The target is an MPN domain-containing protein from Sphingomonadales.

Target sequence, possibly one domain of the protein: MPMIVGSARDAATLLAHHFRHVAGERIAVLHLGPERRVLGCDESAVTPGDSAPLPIRDILAAALKRDSRGLILAHNHPGGDPRPSAADVAATRSLARAAASLGIRLHDHLIFAGGDCRSFRELGLL

Starting minibinder sequence: MSLLEILKEVLEEAFGAEVEASTLNFGDFILYLFRIKRKGNKYLDVVVEQDSKGRLRAAYEERE

Computed backbone of the complex, before any changes:
């Protein structure tokens, strides 16, 4: 599946199925090489509830192993509200800063909820 | 009959299998999500994007 991610729409299309029929929170990370070519996607196990911590160390370890140049983060809100929380924003910015130290760009963060998807980039949050 | 139902039936006929179907809204476009059960506990996941003018684009992925 050699696909280039040029937009939040492309990312949503690639990531949407990771969040079907999920009874709790799941995180997915789309790994991108040069020119935003898709290298692969990692997904977490589903955790119960609505507050899974963002595993920044694990995400970046996987990115280095895949030789990623870019990442797109995704997760869901089981309660159906796709709006980012303050905690979501803070964690996302922490990941972006840590990734940048390693020469890896966090391009976007998508939130899936209630049949909707929202992009941090489009909301001006990243 | 909705586009979701039409596409679901087309896929069910083409693959001879039950298809789970749903929609996802993202801005001005709709994603139609289909999961087609395959042999060996595998799935074929299909996304059909529809833009505001009704134009369609599809993507596929086999999963386990």
């Amino acid at each position: 599946m050699p696909m280039i991610v040029g937009s939040a729409r492309d990312a949503a299309t690639l990531l949407a199925h990771h969040f079907r029929h999920v009874a709790g929170e799941r995180i997915a990370v789309l790994h991108l090489g040069p020119e935003r070519r898709v290298l692969g996607c990692d997904e977490s196990a589903v955790t119960p509830g609505d507050s899974a911590p963002l595993p920044i160390r694990d995400i970046l370890a996987a990115a280095l192993k895949r030789d990623s140049r870019g990442l797109i983060l995704a997760h869901n809100h089981p309660g159906g509200d796709p709006r980012p929380s303050a905690a979501d924003v803070a964690a996302t910015r922490s990941l972006a800063r840590a990734a940048a130290s390693l020469g890896i760009r966090l391009h976007d963060h998508l939130i899936f909820a209630g049949g909707d998807c929202r992009s941090f980039r489009e909301l001006g949050l990243l | 009959m909705s586009l979701l139902e039409i596409l679901k039936e087309v896929l069910e006929e083409a693959f001879g299998a039950e298809v789970e179907a749903s929609t996802l809204n993202f801005g001005d476009f709709i994603l139609y999500l289909f999961r087609i059960k395959r042999k060996g506990n595998k799935y074929l996941d299909v996304v059909v994007e529809q833009d505001s003018k009704g134009r369609l684009r599809a993507a596929y992925e086999e999963r386990e």

All structures and binding outcomes here are computed predictions, and none has been measured.

The first mutant changes the binder from E to A at position 20, L to N at 31 and F to W at 34. The predicted change in binding is a decrease. Neither this mutant nor the starting design settles into a reliable pose on the target, so contacts cannot explain the difference. The starting design remains the incumbent, the best so far and the parent of the next mutant.

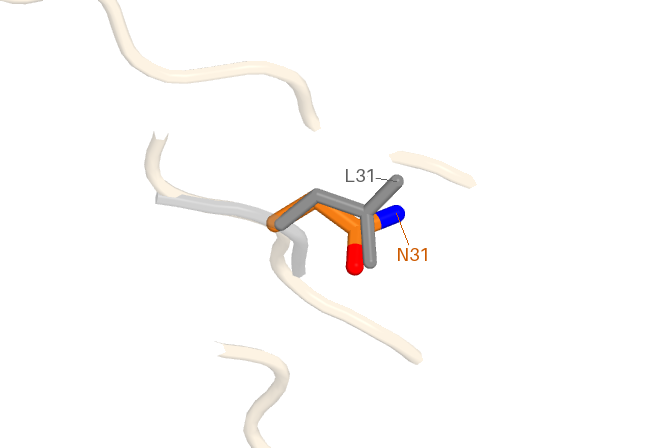
L to N at binder position 31, with the old binder laid onto the new pose and no target residue near enough to draw; close-ups show old side chains in gray, new ones in orange and target residues in blue. Dashes in these pictures mark polar contacts in a single prediction; some don't hold up in repeat predictions, and the text doesn't count them.

Next come L to M at position 24, F to Y at 26, R to K at 57 and A to P at 59. Their modelled effect on binding is a probable impairment. Again there is no dependable pose to interpret. Proline lacks a backbone NH and generally suits a strand poorly, but its effect is not separable here. The incumbent stays.

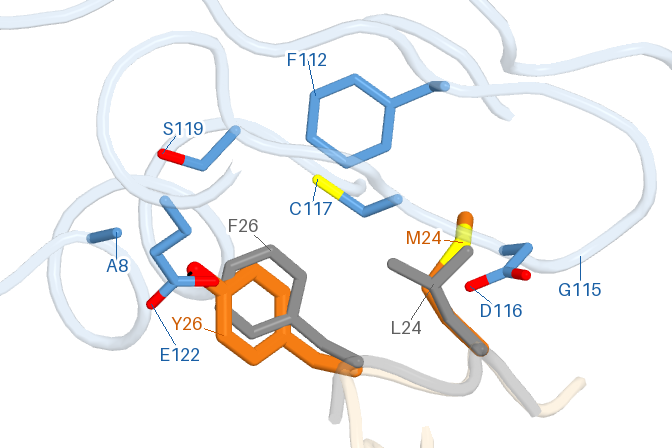
F to Y at position 26 and L to M at 24, with target residues including A8, F112, C117 and E122.

With N to R at position 25 and V to T at 47, the mutant is predicted to bind the target more strongly than the incumbent. A well-defined pose appears. Binder R25, in the first strand, makes backbone-to-backbone hydrogen bonds with target G115 and C117, much as paired strands do, while its side chain lies against target D116 and forms a salt bridge. Binder T47, in the third strand, rests on the helical target residue T13. Either mutation could be what settles the pose, and both are carried forward.

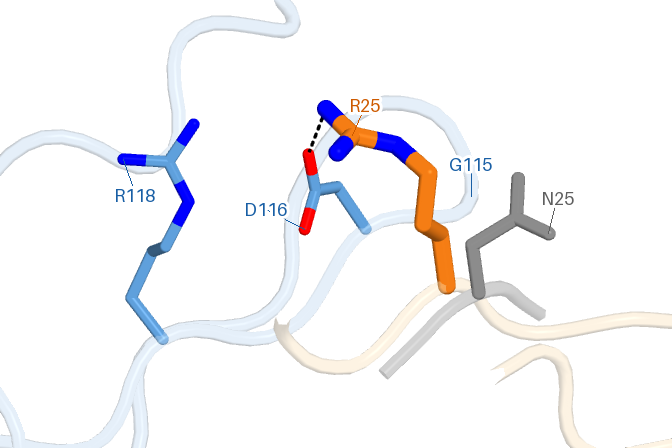
N to R at position 25, with target G115, D116 and R118.

After F to L at position 26, G to W at 27, F to M at 29 and L to K at 33, the predicted affinity is much lower. The pose becomes uncertain. In the incumbent, binder F26 sits among target A8, R9, A12, C117, S119 and E122, spanning helix and strand. Binder F29 leans on target R9, while binder G27 grazes target C117 and binder L33 grazes target T13 and A16. Leucine may underfill the ring's site, and tryptophan may crowd the loop at 27, but no single cause is isolated. All four mutations are dropped.

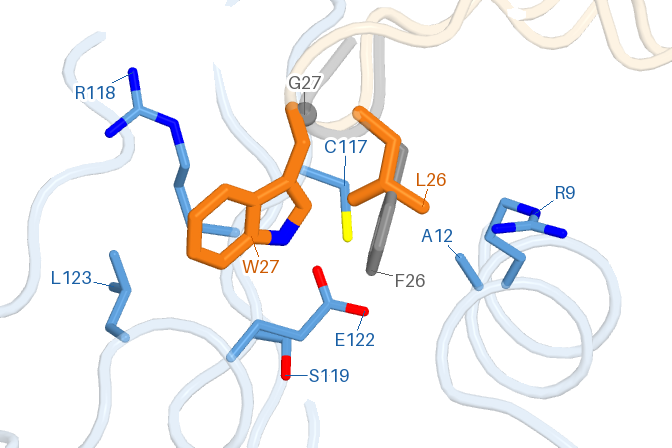
F to L at position 26 and G to W at 27, laid onto the earlier pose, with target residues including R9, A12, C117 and E122.

Predicted affinity following F to A at position 26, R to K at 35 and E to L at 61 turns out much lower. No reliable pose survives. Binder R35 had lain against target H17, and binder E61 against target M3. Alanine removes the whole ring at 26, which makes that mutation the likeliest cause, though not a proven one. The incumbent holds.

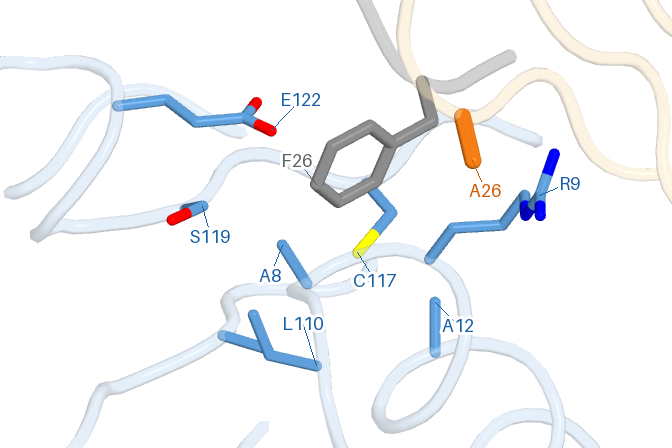
F to A at position 26, with target residues including A8, R9, A12, L110 and C117.

For F to Y at position 26 with F to R at 29, the computed change in binding is a decrease. The pose is again ill defined. Tyrosine keeps the ring but adds a hydroxyl that the site may not accommodate. Arginine at 29 puts a positive charge where phenylalanine had covered the positive target R9. Either could be responsible, and neither is kept.

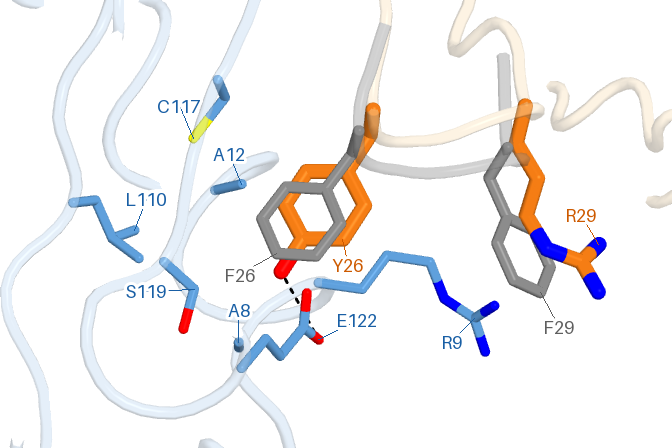
F to Y at position 26 and F to R at 29, with target residues including R9, A12, C117 and E122.

R to L at position 25 with E to K at 49 is modelled as a probable impairment, and a large one. The mutant has no trustworthy pose. Leucine could still offer backbone hydrogen bonds, but it cannot replace the salt bridge from binder R25 to target D116. Binder E49 had formed a salt bridge with target R9, despite lying near the negative target D10, and lysine would repel that arginine. Losing both charge pairs plausibly explains the result. The incumbent is unchanged.

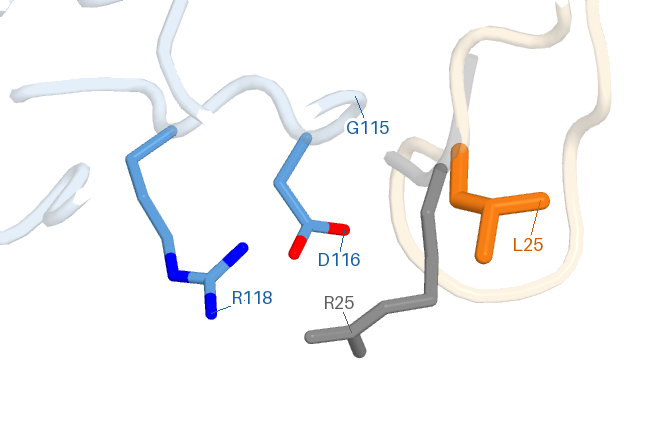
R to L at position 25, with target G115, D116 and R118.

Assessed on its own, L to V at position 24 is predicted to bind about as strongly as the incumbent. Binder L24 touches target F112, G115, D116 and C117, whereas the shorter valine reaches only F112 and D116. Binder R25 also stops packing against target D116. In exchange, binder F26 reaches target R118, and the backbone of binder V46 hydrogen bonds to target H17. Gains and losses seem to cancel, and the incumbent keeps its leucine.

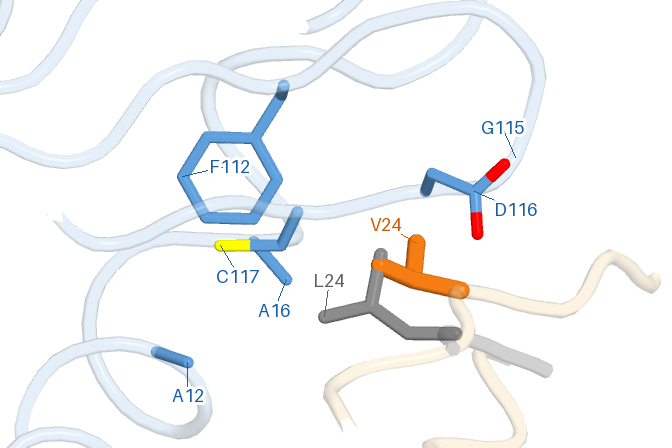
L to V at position 24, with target residues including F112, G115, D116 and C117.

After E to D at position 20 and L to W at 24, the predicted affinity is higher. Binder D20 preserves the glutamate's salt bridge to target R20 and adds a hydrogen bond to target H21. The broad ring of binder W24 gives up target C117 but covers A16, F19, F112, A113, G115 and D116, a largely nonpolar patch. Binder L31 and E49 both come to rest on target T13, and E49 moves clear of target D10. Both mutations add contacts, so the credit cannot be assigned. This mutant becomes the incumbent.

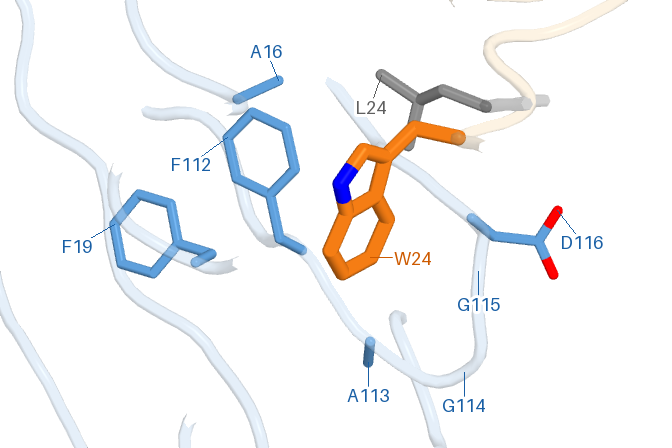
L to W at position 24, with target residues including A16, F19, F112 and D116.

Predicted affinity following L to K at position 4, W to V at 24, F to T at 29 and V to I at 46 turns out higher. Binder V24 retreats to target F112 and D116, and binder T29 touches target R9 as the phenylalanine did. Binder I46 gains a backbone hydrogen bond to target H17, although valine made that bond in the single mutant at 24. Position 4, in the binder's helix, has no lasting contact before or after. The contacts do not readily explain the gain. Valine, threonine and isoleucine are beta-branched and favor strands, so they may steady the binder's sheet. All four mutations go forward.

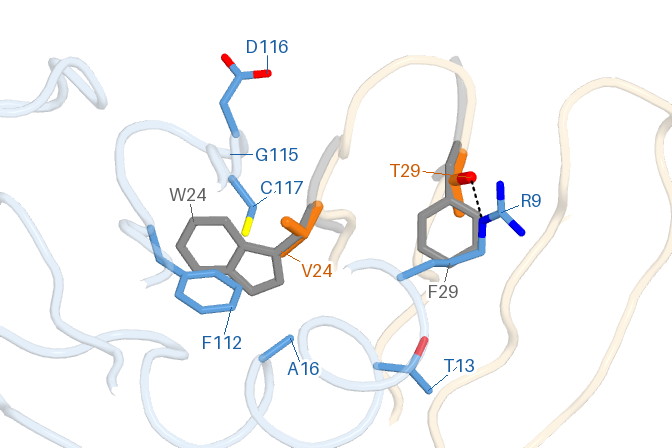
W to V at position 24 and F to T at 29, with target residues including R9, F112 and D116.

For R to V at position 35 alone, the predicted change in binding is an increase. In the incumbent, binder R35 in the second strand presses against target R20, putting two positive charges together. Valine keeps the contact without the charge, so relief of repulsion is the likely reason. Binder R63 now lies near target R20, but the net effect is still favorable. V35 joins the incumbent.

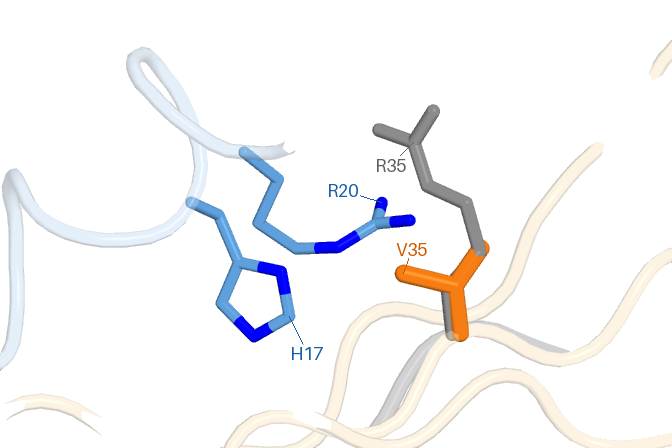
R to V at position 35, with target H17 and R20.

S to T at position 2, R to L at 38 and A to V at 58 together give a probable improvement in modelled binding. None of these positions makes a persistent contact with the target, before or after, so the interface offers no explanation. An effect on the binder's own fold is possible. The three mutations are kept.

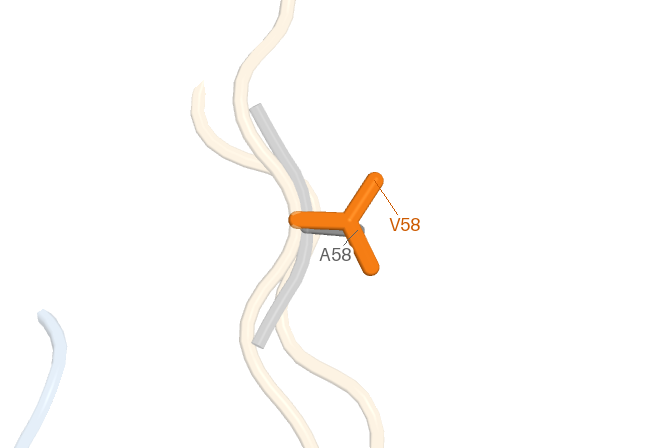
A to V at position 58, with no target residue near enough to draw.

With V to R at position 35, E to H at 49 and Q to E at 50, the mutant is predicted to bind far less strongly than the incumbent. Arginine restores the like-charge pairing with target R20. Binder H49 still touches target R9, but loses the glutamate's salt bridge to it and a hydrogen bond to target T13. Position 50 stays off the interface. Binder F26 gains a backbone hydrogen bond to target R9 and a contact with target L110, apparently without making up the loss. The incumbent stands.

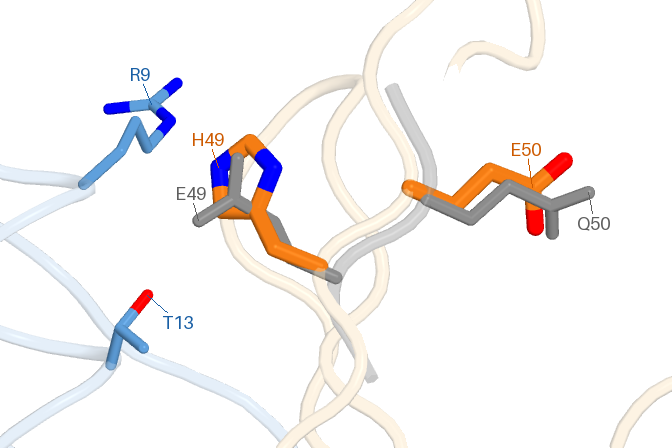
E to H at position 49 and Q to E at 50, with target R9 and T13.

After S to D at position 22 and T to N at 47, the predicted affinity is much lower. Binder S22 only brushed target R20, and aspartate makes a salt bridge with it. Binder N47, however, keeps the contact with target T13 while losing threonine's hydrogen bond to target H17. Binder V24, L31 and L33 also lose their packing on target D116, T13 and A16, respectively. The new charge pair seems not to pay for a looser fit. Both mutations are discarded.

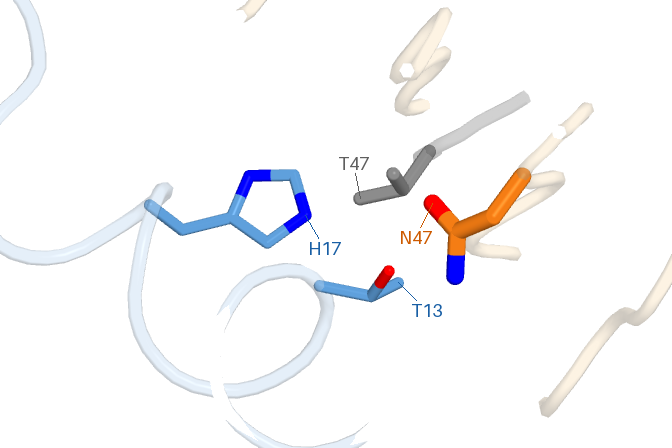
T to N at position 47, with target T13 and H17.

Predicted affinity following V to R at position 35, K to G at 39 and E to H at 49 turns out lower. Once more binder R35 meets the like charge of target R20, and binder H49 touches target R9 without a salt bridge. Position 39 has no stable contact as either residue. The two charge changes are the probable cause, and the incumbent is retained.

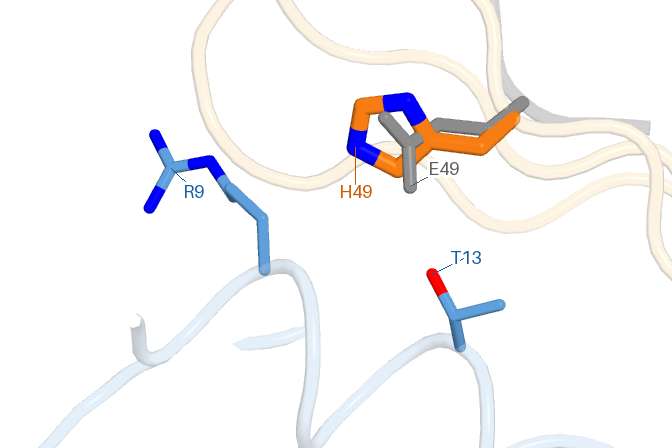
E to H at position 49, with target R9 and T13.

For just V to R at position 35 and E to H at 49, the computed change in binding is a decrease. Binder R35 again crowds target R20, and binder H49 only skims target R9 and T13. This pair is therefore enough to produce a loss, though the share due to H49 is not isolated. Adding glycine at 39 makes little evident difference, while the steeper fall with glutamate at 50 has no clear explanation in the contacts. The incumbent stays.

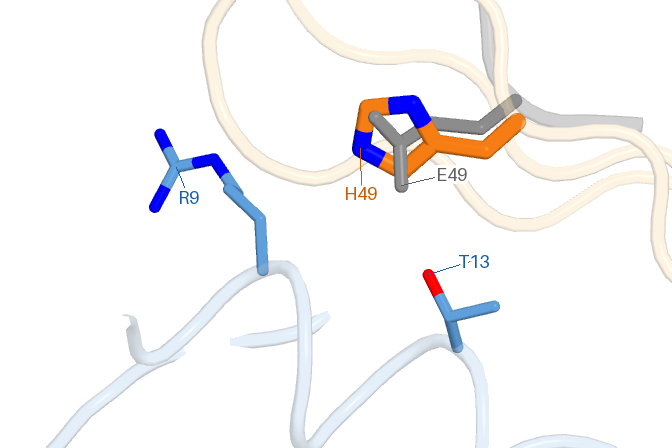
E to H at position 49, shown beside target R9 and T13.

L to S at position 33 with F to Y at 34 is modelled as a probable impairment, a large one. Binder L33 packs against target A16, H17 and R20, while the small, polar serine hardly reaches H17 and R20. Position 34 is marginal either way, its light touch moving from target H17 to R20. Binder I46 and T47 both lose their hydrogen bonds to target H17, suggesting that the leucine helps seat the sheet on the target's helix. Neither mutation is kept.

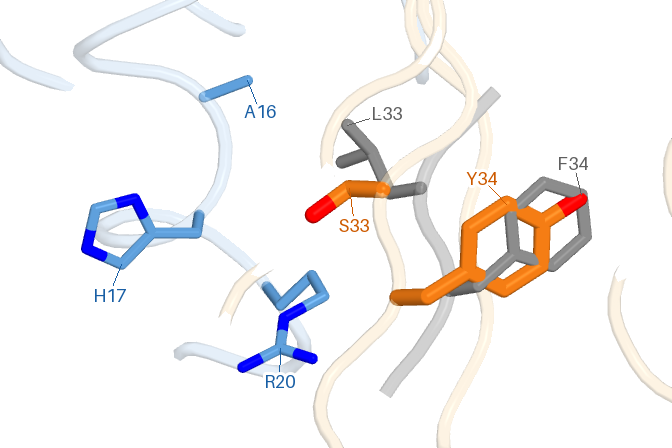
L to S at position 33 and F to Y at 34, with target A16, H17 and R20.

With T to S at position 47 and A to P at 59, the mutant is predicted to bind far less strongly than the incumbent. Serine keeps the hydrogen bond to target H17 but, lacking threonine's methyl group, no longer packs on target T13. Binder P59 sits closer against target T13 than alanine did, yet may distort the fourth strand. Binder L31 loses target T13, and binder I46 loses its backbone bond to target H17. Either mutation could drive the loss, and both are rejected.

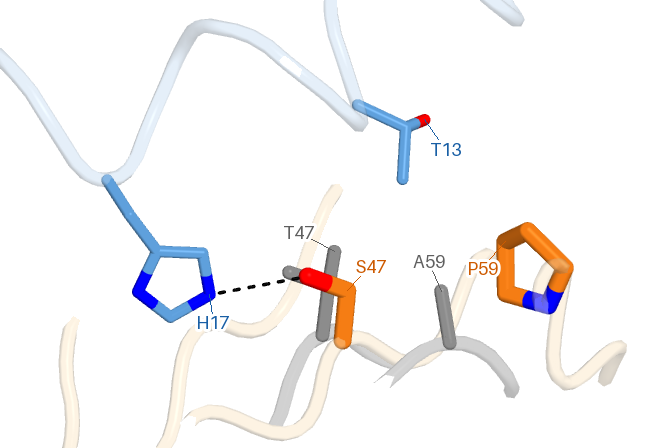
T to S at position 47 and A to P at 59, with target T13 and H17.

The best design overall is the incumbent completed by the mutations at positions 2, 38 and 58. It has a confidently modelled interface and is predicted to bind far better than the starting design.

Its sequence: MTLKEILKEVLEEAFGAEVDASTVRFGDTILYLFVIKLKGNKYLDITVEQDSKGRLRVAYEERE

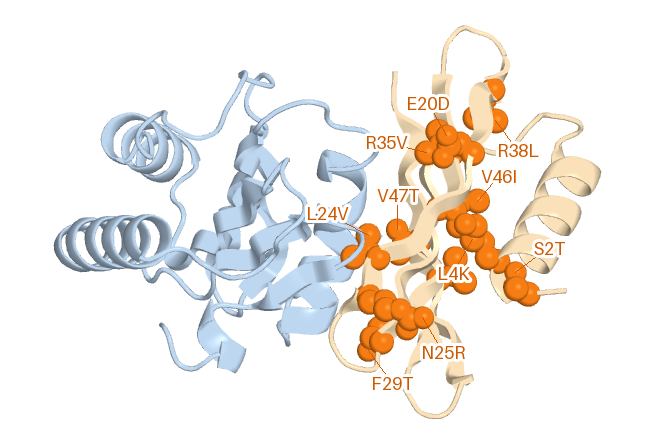
The whole final complex, with the target in pale blue, the binder in pale orange and side chains that differ from the start as orange spheres.

The predictions favor a binder that lays its sheet across the target's helix, from A8 to H17, and on to R20 and H21, with an edge strand hydrogen bonded to target G115 and C117. On that edge they favor arginine at binder position 25, near target D116, and phenylalanine at 26, between the target's helix and strand. Every mutant replacing either lacks a reliable pose, though each carries other mutations too. Binder position 24 accepts nonpolar side chains from valine to tryptophan against target F112.

Over the helix, the models favor leucine at binder positions 31 and 33, with room for threonine at 29. Threonine at 47 both packs on target T13 and hydrogen bonds to target H17, which neither serine nor asparagine manages in the mutants tried. The target's arginines are best met by acidic or neutral binder residues: E49 for R9, and D20 and V35 for R20.

The clearest thing to avoid is a positive charge at binder position 35. Evidence from combined mutations also argues against losing the acid at 49, shrinking 26 or 33, and placing proline at 59. An added salt bridge is not favored when it comes with poorer packing on the target's helix.